Minibinder substitutions against a DUF2703 domain-containing protein

The target was a DUF2703 domain-containing protein from a Chloroflexota bacterium.

Target sequence: MRIQLLWYPDCPSHPQAREMLARTLKELGMDATVEEICVQDWDQAREHLFPGSPTFRIDGVDIDEDGAAAMGVALTCRTYDRPGSGFGPLPAKGQLAEAIRRAANL

Starting binder sequence: MSEELKEYLKYFLSEYDIEEARRLLEEGNVEEAAELLFKEIDEEVMQKYSLEQRNLYAFIKMIYAREKRRR

Structure prediction before any mutation:
Amino acid sequence: MRIQLLWYPDCPSHPQAREMLARTLKELGMDATVEEICVQDWDQAREHLFPGSPTFRIDGVDIDEDGAAAMGVALTCRTYDRPGSGFGPLPAKGQLAEAIRRAANL
Amino acid sequence: MSEELKEYLKYFLSEYDIEEARRLLEEGNVEEAAELLFKEIDEEVMQKYSLEQRNLYAFIKMIYAREKRRR
């Protein structure tokens, strides 16, 4: 399983995103190759089809595909539509965990 | 479209007025105002603006997308 964490330095949530991912993998007992990609400018945002910071991709698929499509390519902080919790800068913990389980066929 | 979308559009347009979009919003044509905003200003144009402004624009897009899904 290969996970990409994409982030933009001007957005403050990257350390929390990294912690959330590490904690979720530990709780699920999963090992994954984690690649962190720093998106620094508009050209890089276009290159990575970056929909805002932070972005989680599991085997190339965004954990919130509908949200990524709504954002489009954006050199911004990401807005997640978290079921039952409203909008926020990070996904719901269950949202990340479900995406990891799905990719692992659990 | 919801009052939430209307309120965020009013805020954005108070700082970055697009006359036709503002008038549509004042007439209660919230969806048309949002769609005109997205047509006149895309993410590439938004690169000329501050991160705070780009975040607000992106947030408006997310509210709009959520409301379109609910229809």

All structures and effects on binding described here were computed predictions, and none was measured.

The first candidate combined Leu51His, Met62Ile and Arg66Trp in the starting binder, which served as the initial working design. Leu51 had rested against the target's Tyr8 and Asp10, Met62 against its Ala70, Met71, Thr79 and Phe87, and Arg66 against its Phe87. Predicted affinity after these substitutions stood far below that of the working design. No reliable bound arrangement emerged, so the loss could not be traced to any one of them.

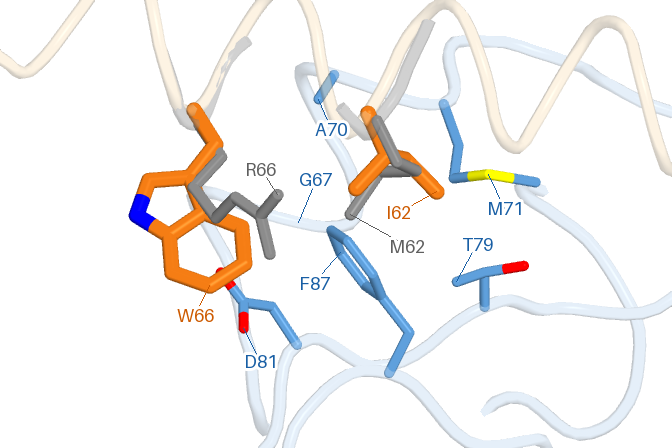
Met62Ile and Arg66Trp laid onto the earlier design's pose near target Met71, Thr79 and Phe87, with old side chains gray, new ones orange and target residues blue. In every panel, a dashed line is a polar contact in that particular model; the discussion ignores those that don't recur across predictions.

Glu44Arg, Arg54Met and Ala58Asp were tried together. Glu44 had touched the target's Trp42, Arg54 had hydrogen-bonded to its Tyr8 and Leu75 backbone, and Ala58 had lain against its Met71. With these substitutions, the binder likely ranked far below the working design. It could not be placed on the target with confidence. Methionine cannot make arginine's hydrogen bonds, and aspartate would put a charge beside a nonpolar side chain; either might have contributed.

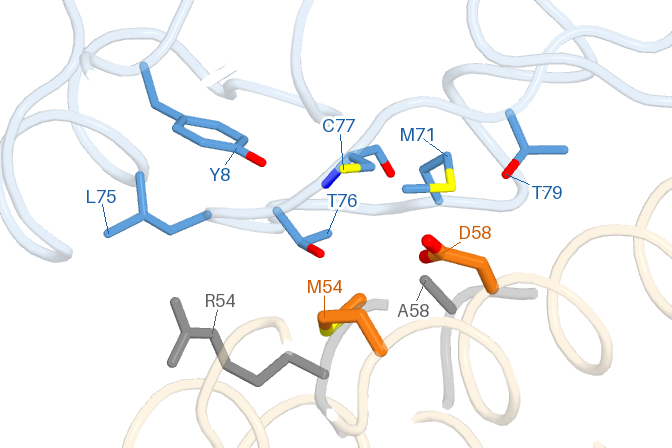
Arg54Met and Ala58Asp with target Tyr8, Met71 and Leu75.

Arg66Asn shortened the side chain that had leaned on the target's Phe87. The change was predicted to be roughly neutral for binding and was not kept. Asn66 hydrogen-bonded to the target's Asp81, while binder Arg69 lost its salt bridge to that residue, so gains and losses may have balanced.

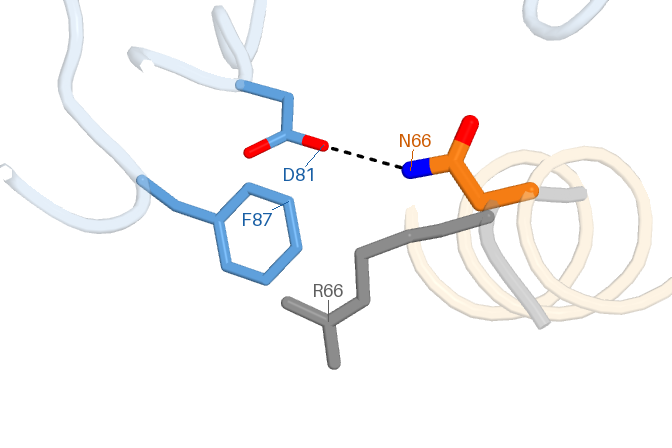
Arg66Asn with target Asp81 and Phe87.

Gln47Lys and Ile63Met altered residues that had touched the target's Trp42 and Phe87, respectively. In terms of predicted binding, the pair made the binder superior to the working design, and this candidate took its place. Both contacts persisted, although Lys47 sat near the like-charged target Arg46. Binder Glu43 gained a salt bridge to that arginine and binder Met46 reached Trp42, while a few contacts lapsed, including the hydrogen bond from binder Arg54 to target Tyr8. Better packing around the two aromatic rings may have outweighed the costs, but neither substitution was tested alone.

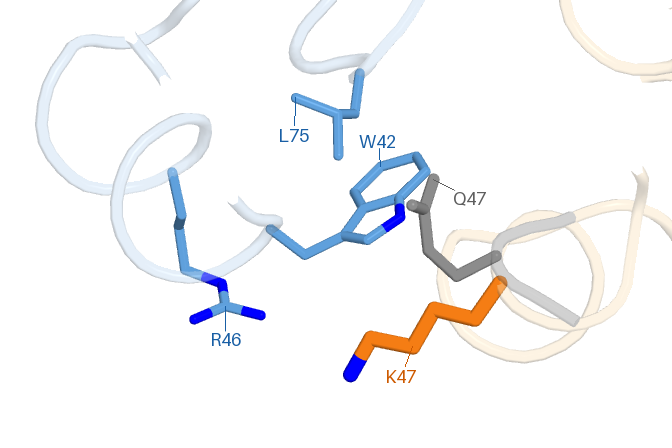
Gln47Lys with target Trp42, Arg46 and Leu75.

Arg54His replaced the arginine that still hydrogen-bonded to the backbone of the target's Leu75. Relative to the working design, predicted binding deteriorated sharply, and no dependable complex was obtained. Histidine is shorter and mostly uncharged, and like the methionine tried earlier, it probably could not reproduce arginine's reach and hydrogen bonding.

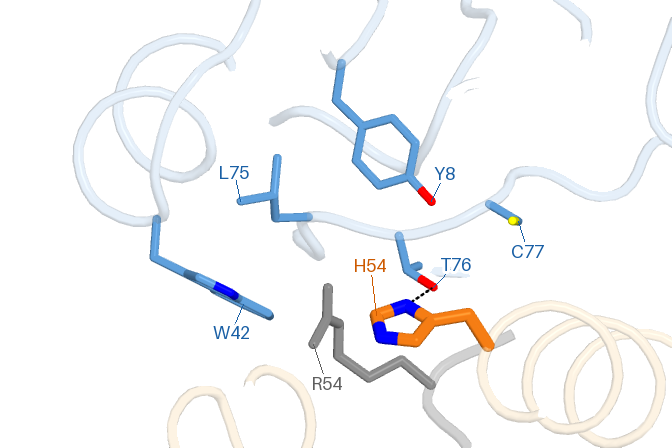
Arg54His with target Tyr8, Trp42 and Leu75.

Lys68Leu changed a residue with no consistent target contact. In the prediction, it seemed favorable to binding, and it entered the working design. Leu68 also made no lasting contact, but binder Met46 gained the target's Ala74 and Thr76, Arg54 recovered its bond to target Tyr8, and Lys47 was no longer close to target Arg46. The effect was presumably indirect, perhaps through the stability or seating of the helix carrying Leu68.

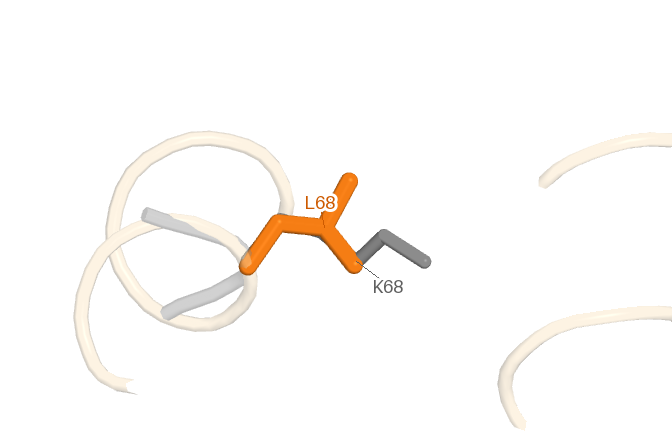
Lys68Leu, with no target residue near enough to be drawn.

Met46Glu put an acid where methionine had nestled among the target's Trp42, Ala74, Leu75 and Thr76. Computed affinity after the substitution stood far below that of the working design. Glu46 kept Trp42 and formed a salt bridge with the target's Arg46, but lost the other partners, and binder Glu43 and Lys47 came away from Trp42. The new charge pair apparently could not make up for the lost packing.

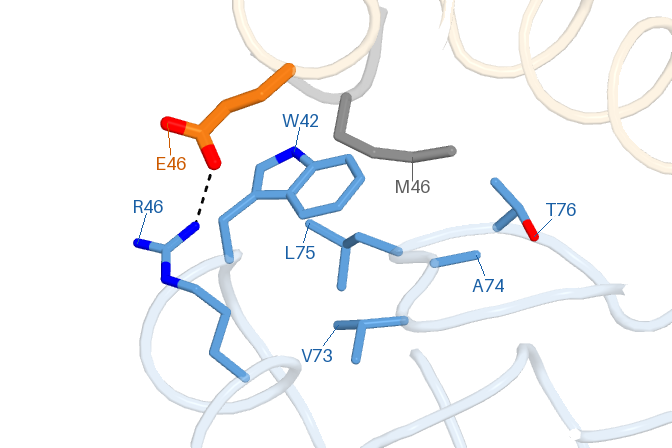
Binder Met46Glu with target Trp42, Arg46, Ala74, Leu75 and Thr76.

The next candidate carried Glu43Tyr, Lys47Ala and Met62Arg. Glu43 and Lys47 had flanked the target's Trp42, and Met62 had covered its Ala70, Met71, Thr79 and Phe87. With this set, the binder likely ranked far below the working design in affinity. Tyr43 touched the target's Trp42, Arg46 and Val73, and Ala47 still reached Trp42. Arg62 formed a salt bridge with target Asp64 but left Ala70 and Met71, and binder Lys61 lost its hydrogen bond to the Met71 backbone. A charge on this largely nonpolar patch was one plausible cause.

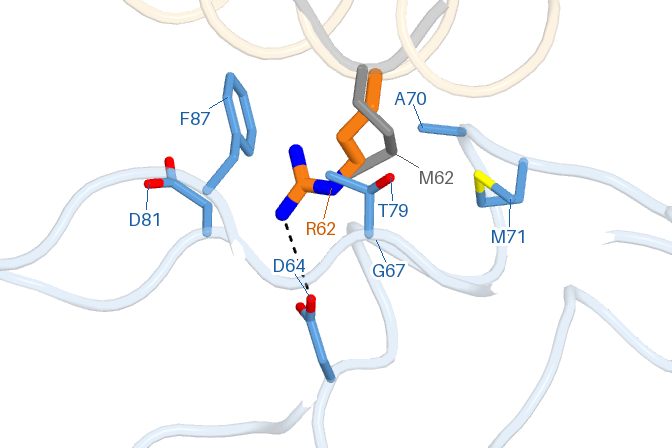
Met62Arg with target Asp64, Ala70, Met71, Thr79 and Phe87.

Tyr64Ala removed a ring that had not regularly touched the target. The change hurt predicted binding. Ala64 made no regular contact either, so the interface offered no explanation; the tyrosine may have supported the binder's own fold.

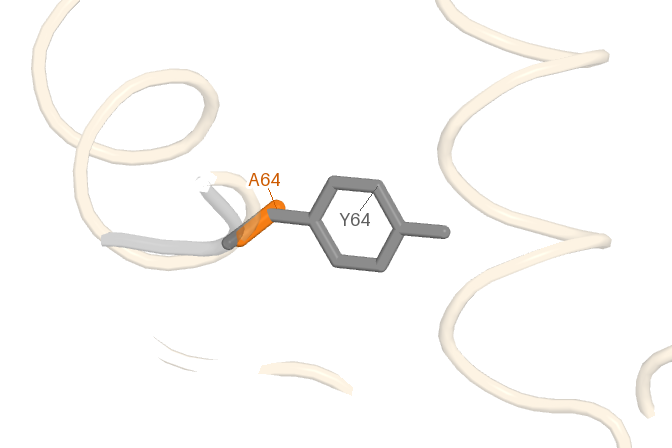
Tyr64Ala, with no target residue within drawing range.

Glu43Asp, Met46Tyr and Phe59Tyr came as a group. Glu43 had touched the target's Trp42, Met46 its Trp42 and Ala74 to Thr76, and Phe59 its Phe87. For binding the target, the group presumably made the binder far inferior to the working design. Asp43 lost steady contact, Tyr46 kept all its partners except Leu75, and Tyr59 added target Thr79. Aspartate may have been too short, or tyrosine a poorer fit than the flexible methionine.

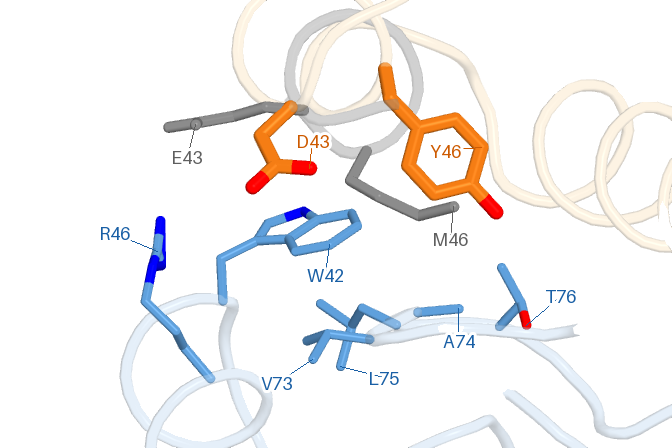
Met46Tyr and Glu43Asp with target Trp42, Arg46, Ala74 and Leu75.

Phe38Ile, Ala58Gly and Met62Val each made a side chain smaller. Phe38 had no stable target contact, Ala58 had met the target's Met71, and Met62 had spanned its Ala70, Met71, Thr79 and Phe87. Relative to the working design, modelled binding improved, and all three were carried forward. Ile38 stayed off the interface, Gly58 only grazed Met71 and Thr79, and Val62 retained all its partners but Ala70. Binder Arg69 gained a salt bridge with target Asp66, though Met46 lost target Ala74 and Thr76. Less bulk at positions 58 and 62 may have let the helix settle more comfortably.

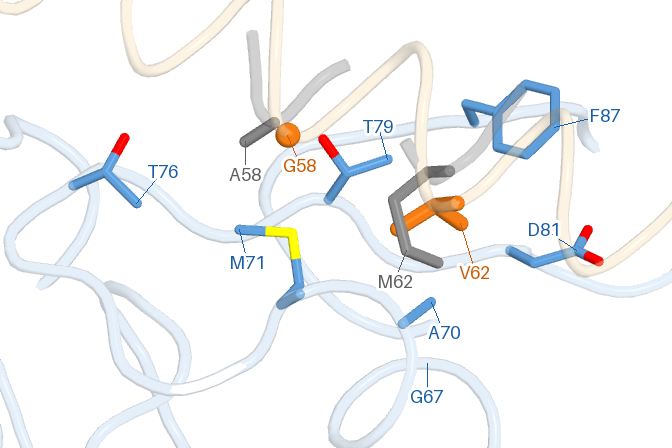
Met62Val and Ala58Gly with target Ala70, Met71, Thr79 and Phe87.

Glu19Pro, Ile60Val and Tyr64Ala all involved residues without persistent target contacts. Placed in the working design, they appeared strongly unfavorable to predicted binding. The new residues made no such contacts either, suggesting an effect on the fold. Tyr64Ala had already been costly alone, and proline at position 19 could have disturbed its helix.

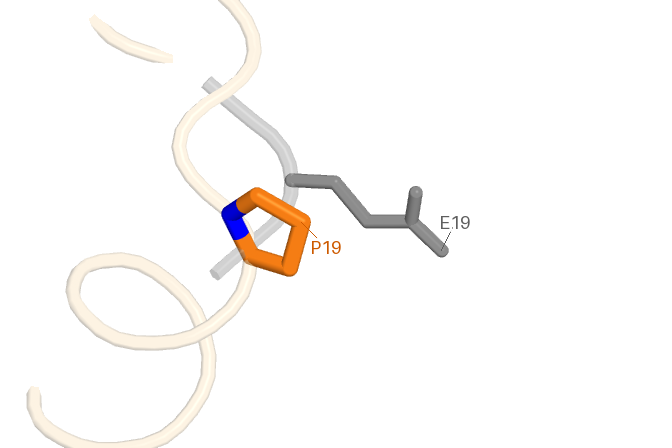
Glu19Pro, with no target residue close enough to show.

Tyr16Val and Tyr49Met changed loop residues with no steady hold on the target, and accompanied Phe59Met, where the ring had touched the target's Phe87. Predicted affinity after these substitutions stood above that of the working design, and the candidate succeeded it. Met59 lay against target Thr79 instead, binder Arg66 stopped packing against target Asp81, and the loop residues remained uninvolved. These small shifts did not explain the gain.

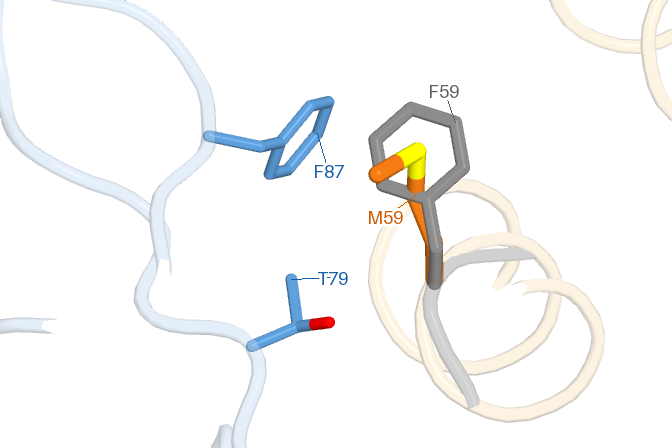
Phe59Met with target Thr79 and Phe87.

Gly58Ala, Val62Met and Met63Ile restored the starting residues at those positions. Gly58 had skimmed the target's Met71 and Thr79, Val62 had touched both of these and Phe87, and Met63 had touched Phe87. With these reversions, the binder likely ranked far below the working design. Ala58 met Met71, Met62 added target Gly67, and Ile63 kept Phe87. However, binder Asn55 lost a backbone hydrogen bond with target Thr76, and Arg69 no longer packed against target Asp66. Added bulk may have shifted the helix.

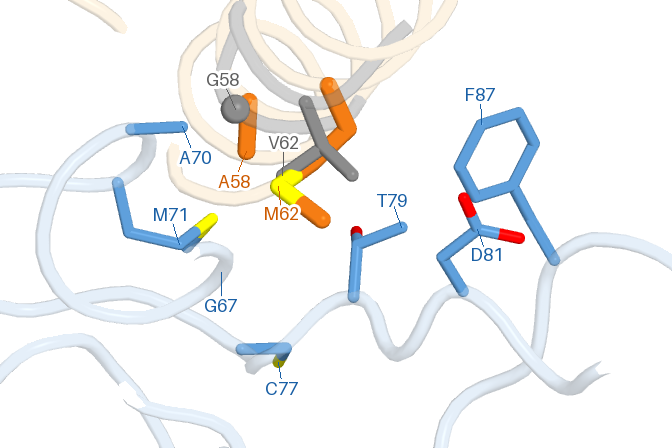
Val62Met and Gly58Ala with target Gly67, Met71, Thr79 and Phe87.

Another candidate joined Asn55Gln, Gly58Ile and Met63Leu. Asn55 had hydrogen-bonded to the target's Thr76 and Cys77 backbone, Gly58 had brushed its Met71 and Thr79, and Met63 had rested on its Phe87. The combination hurt predicted binding severely. Gln55 kept the side-chain bonds but lost the backbone bond with Thr76, Ile58 pressed against Met71 and Thr76, and Leu63 held Phe87. Binder Lys61 and Val62 no longer packed against Met71, again consistent with crowding.

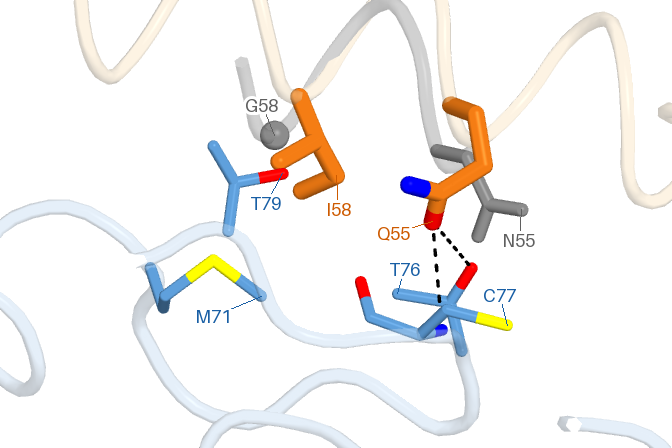
Asn55Gln and Gly58Ile with target Met71, Thr76 and Cys77.

Glu43Asp and Leu51Val each shortened a side chain. Glu43 had lain against the target's Trp42 and Arg46, forming a salt bridge with the latter, and Leu51 had touched its Asp10, Thr76 and Cys77. In terms of expected binding, the pair left the binder far inferior to the working design. Asp43 kept only the salt bridge, and Val51 scarcely reached the target. One or both positions probably needed the extra length for packing.

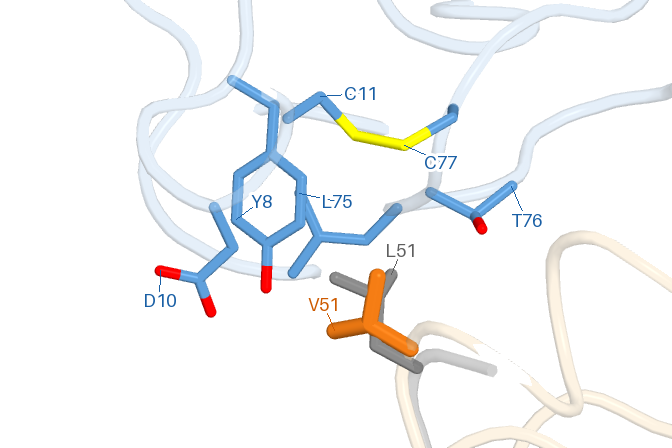
Leu51Val with target Tyr8, Asp10, Thr76 and Cys77.

The best design overall carried Tyr16Val, Phe38Ile, Gln47Lys, Tyr49Met, Ala58Gly, Phe59Met, Met62Val, Ile63Met and Lys68Leu. Its interface was modelled with confidence, and its predicted binding was far better than that of the starting binder.

Final binder sequence: MSEELKEYLKYFLSEVDIEEARRLLEEGNVEEAAELLIKEIDEEVMKKMSLEQRNLYGMIKVMYARELRRR

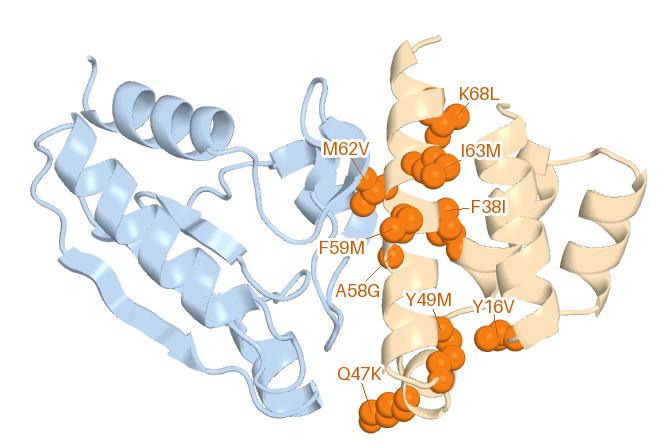
The whole final complex, with the target pale blue, the binder pale orange and side chains that differ from the start as orange spheres.

Around the target's Trp42 and Arg46, the predictions favored long binder side chains: glutamate at 43 for both packing and a salt bridge, methionine at 46 and lysine at 47. Along the target's loop from Leu75 to Cys77, they favored Leu51 for packing and Arg54 and Asn55 for hydrogen bonds. Across its Met71, Thr79 and Phe87, they favored glycine at 58, compact valine at 62 and methionines at 59 and 63, with Lys61 bonding to the Met71 backbone. Binder Arg66 and Arg69 paired with target Asp81 and Asp66, although asparagine had been tolerated at 66. Away from the interface, Tyr64 and Leu68 were preferred.

The clearest things to avoid, according to the predictions, were histidine at binder position 54, glutamate at 46 and alanine at 64, each tested alone. Evidence from combined substitutions, which was less certain, also argued against bulk or charge at 58 and 62 and against shorter side chains at 43 and 51.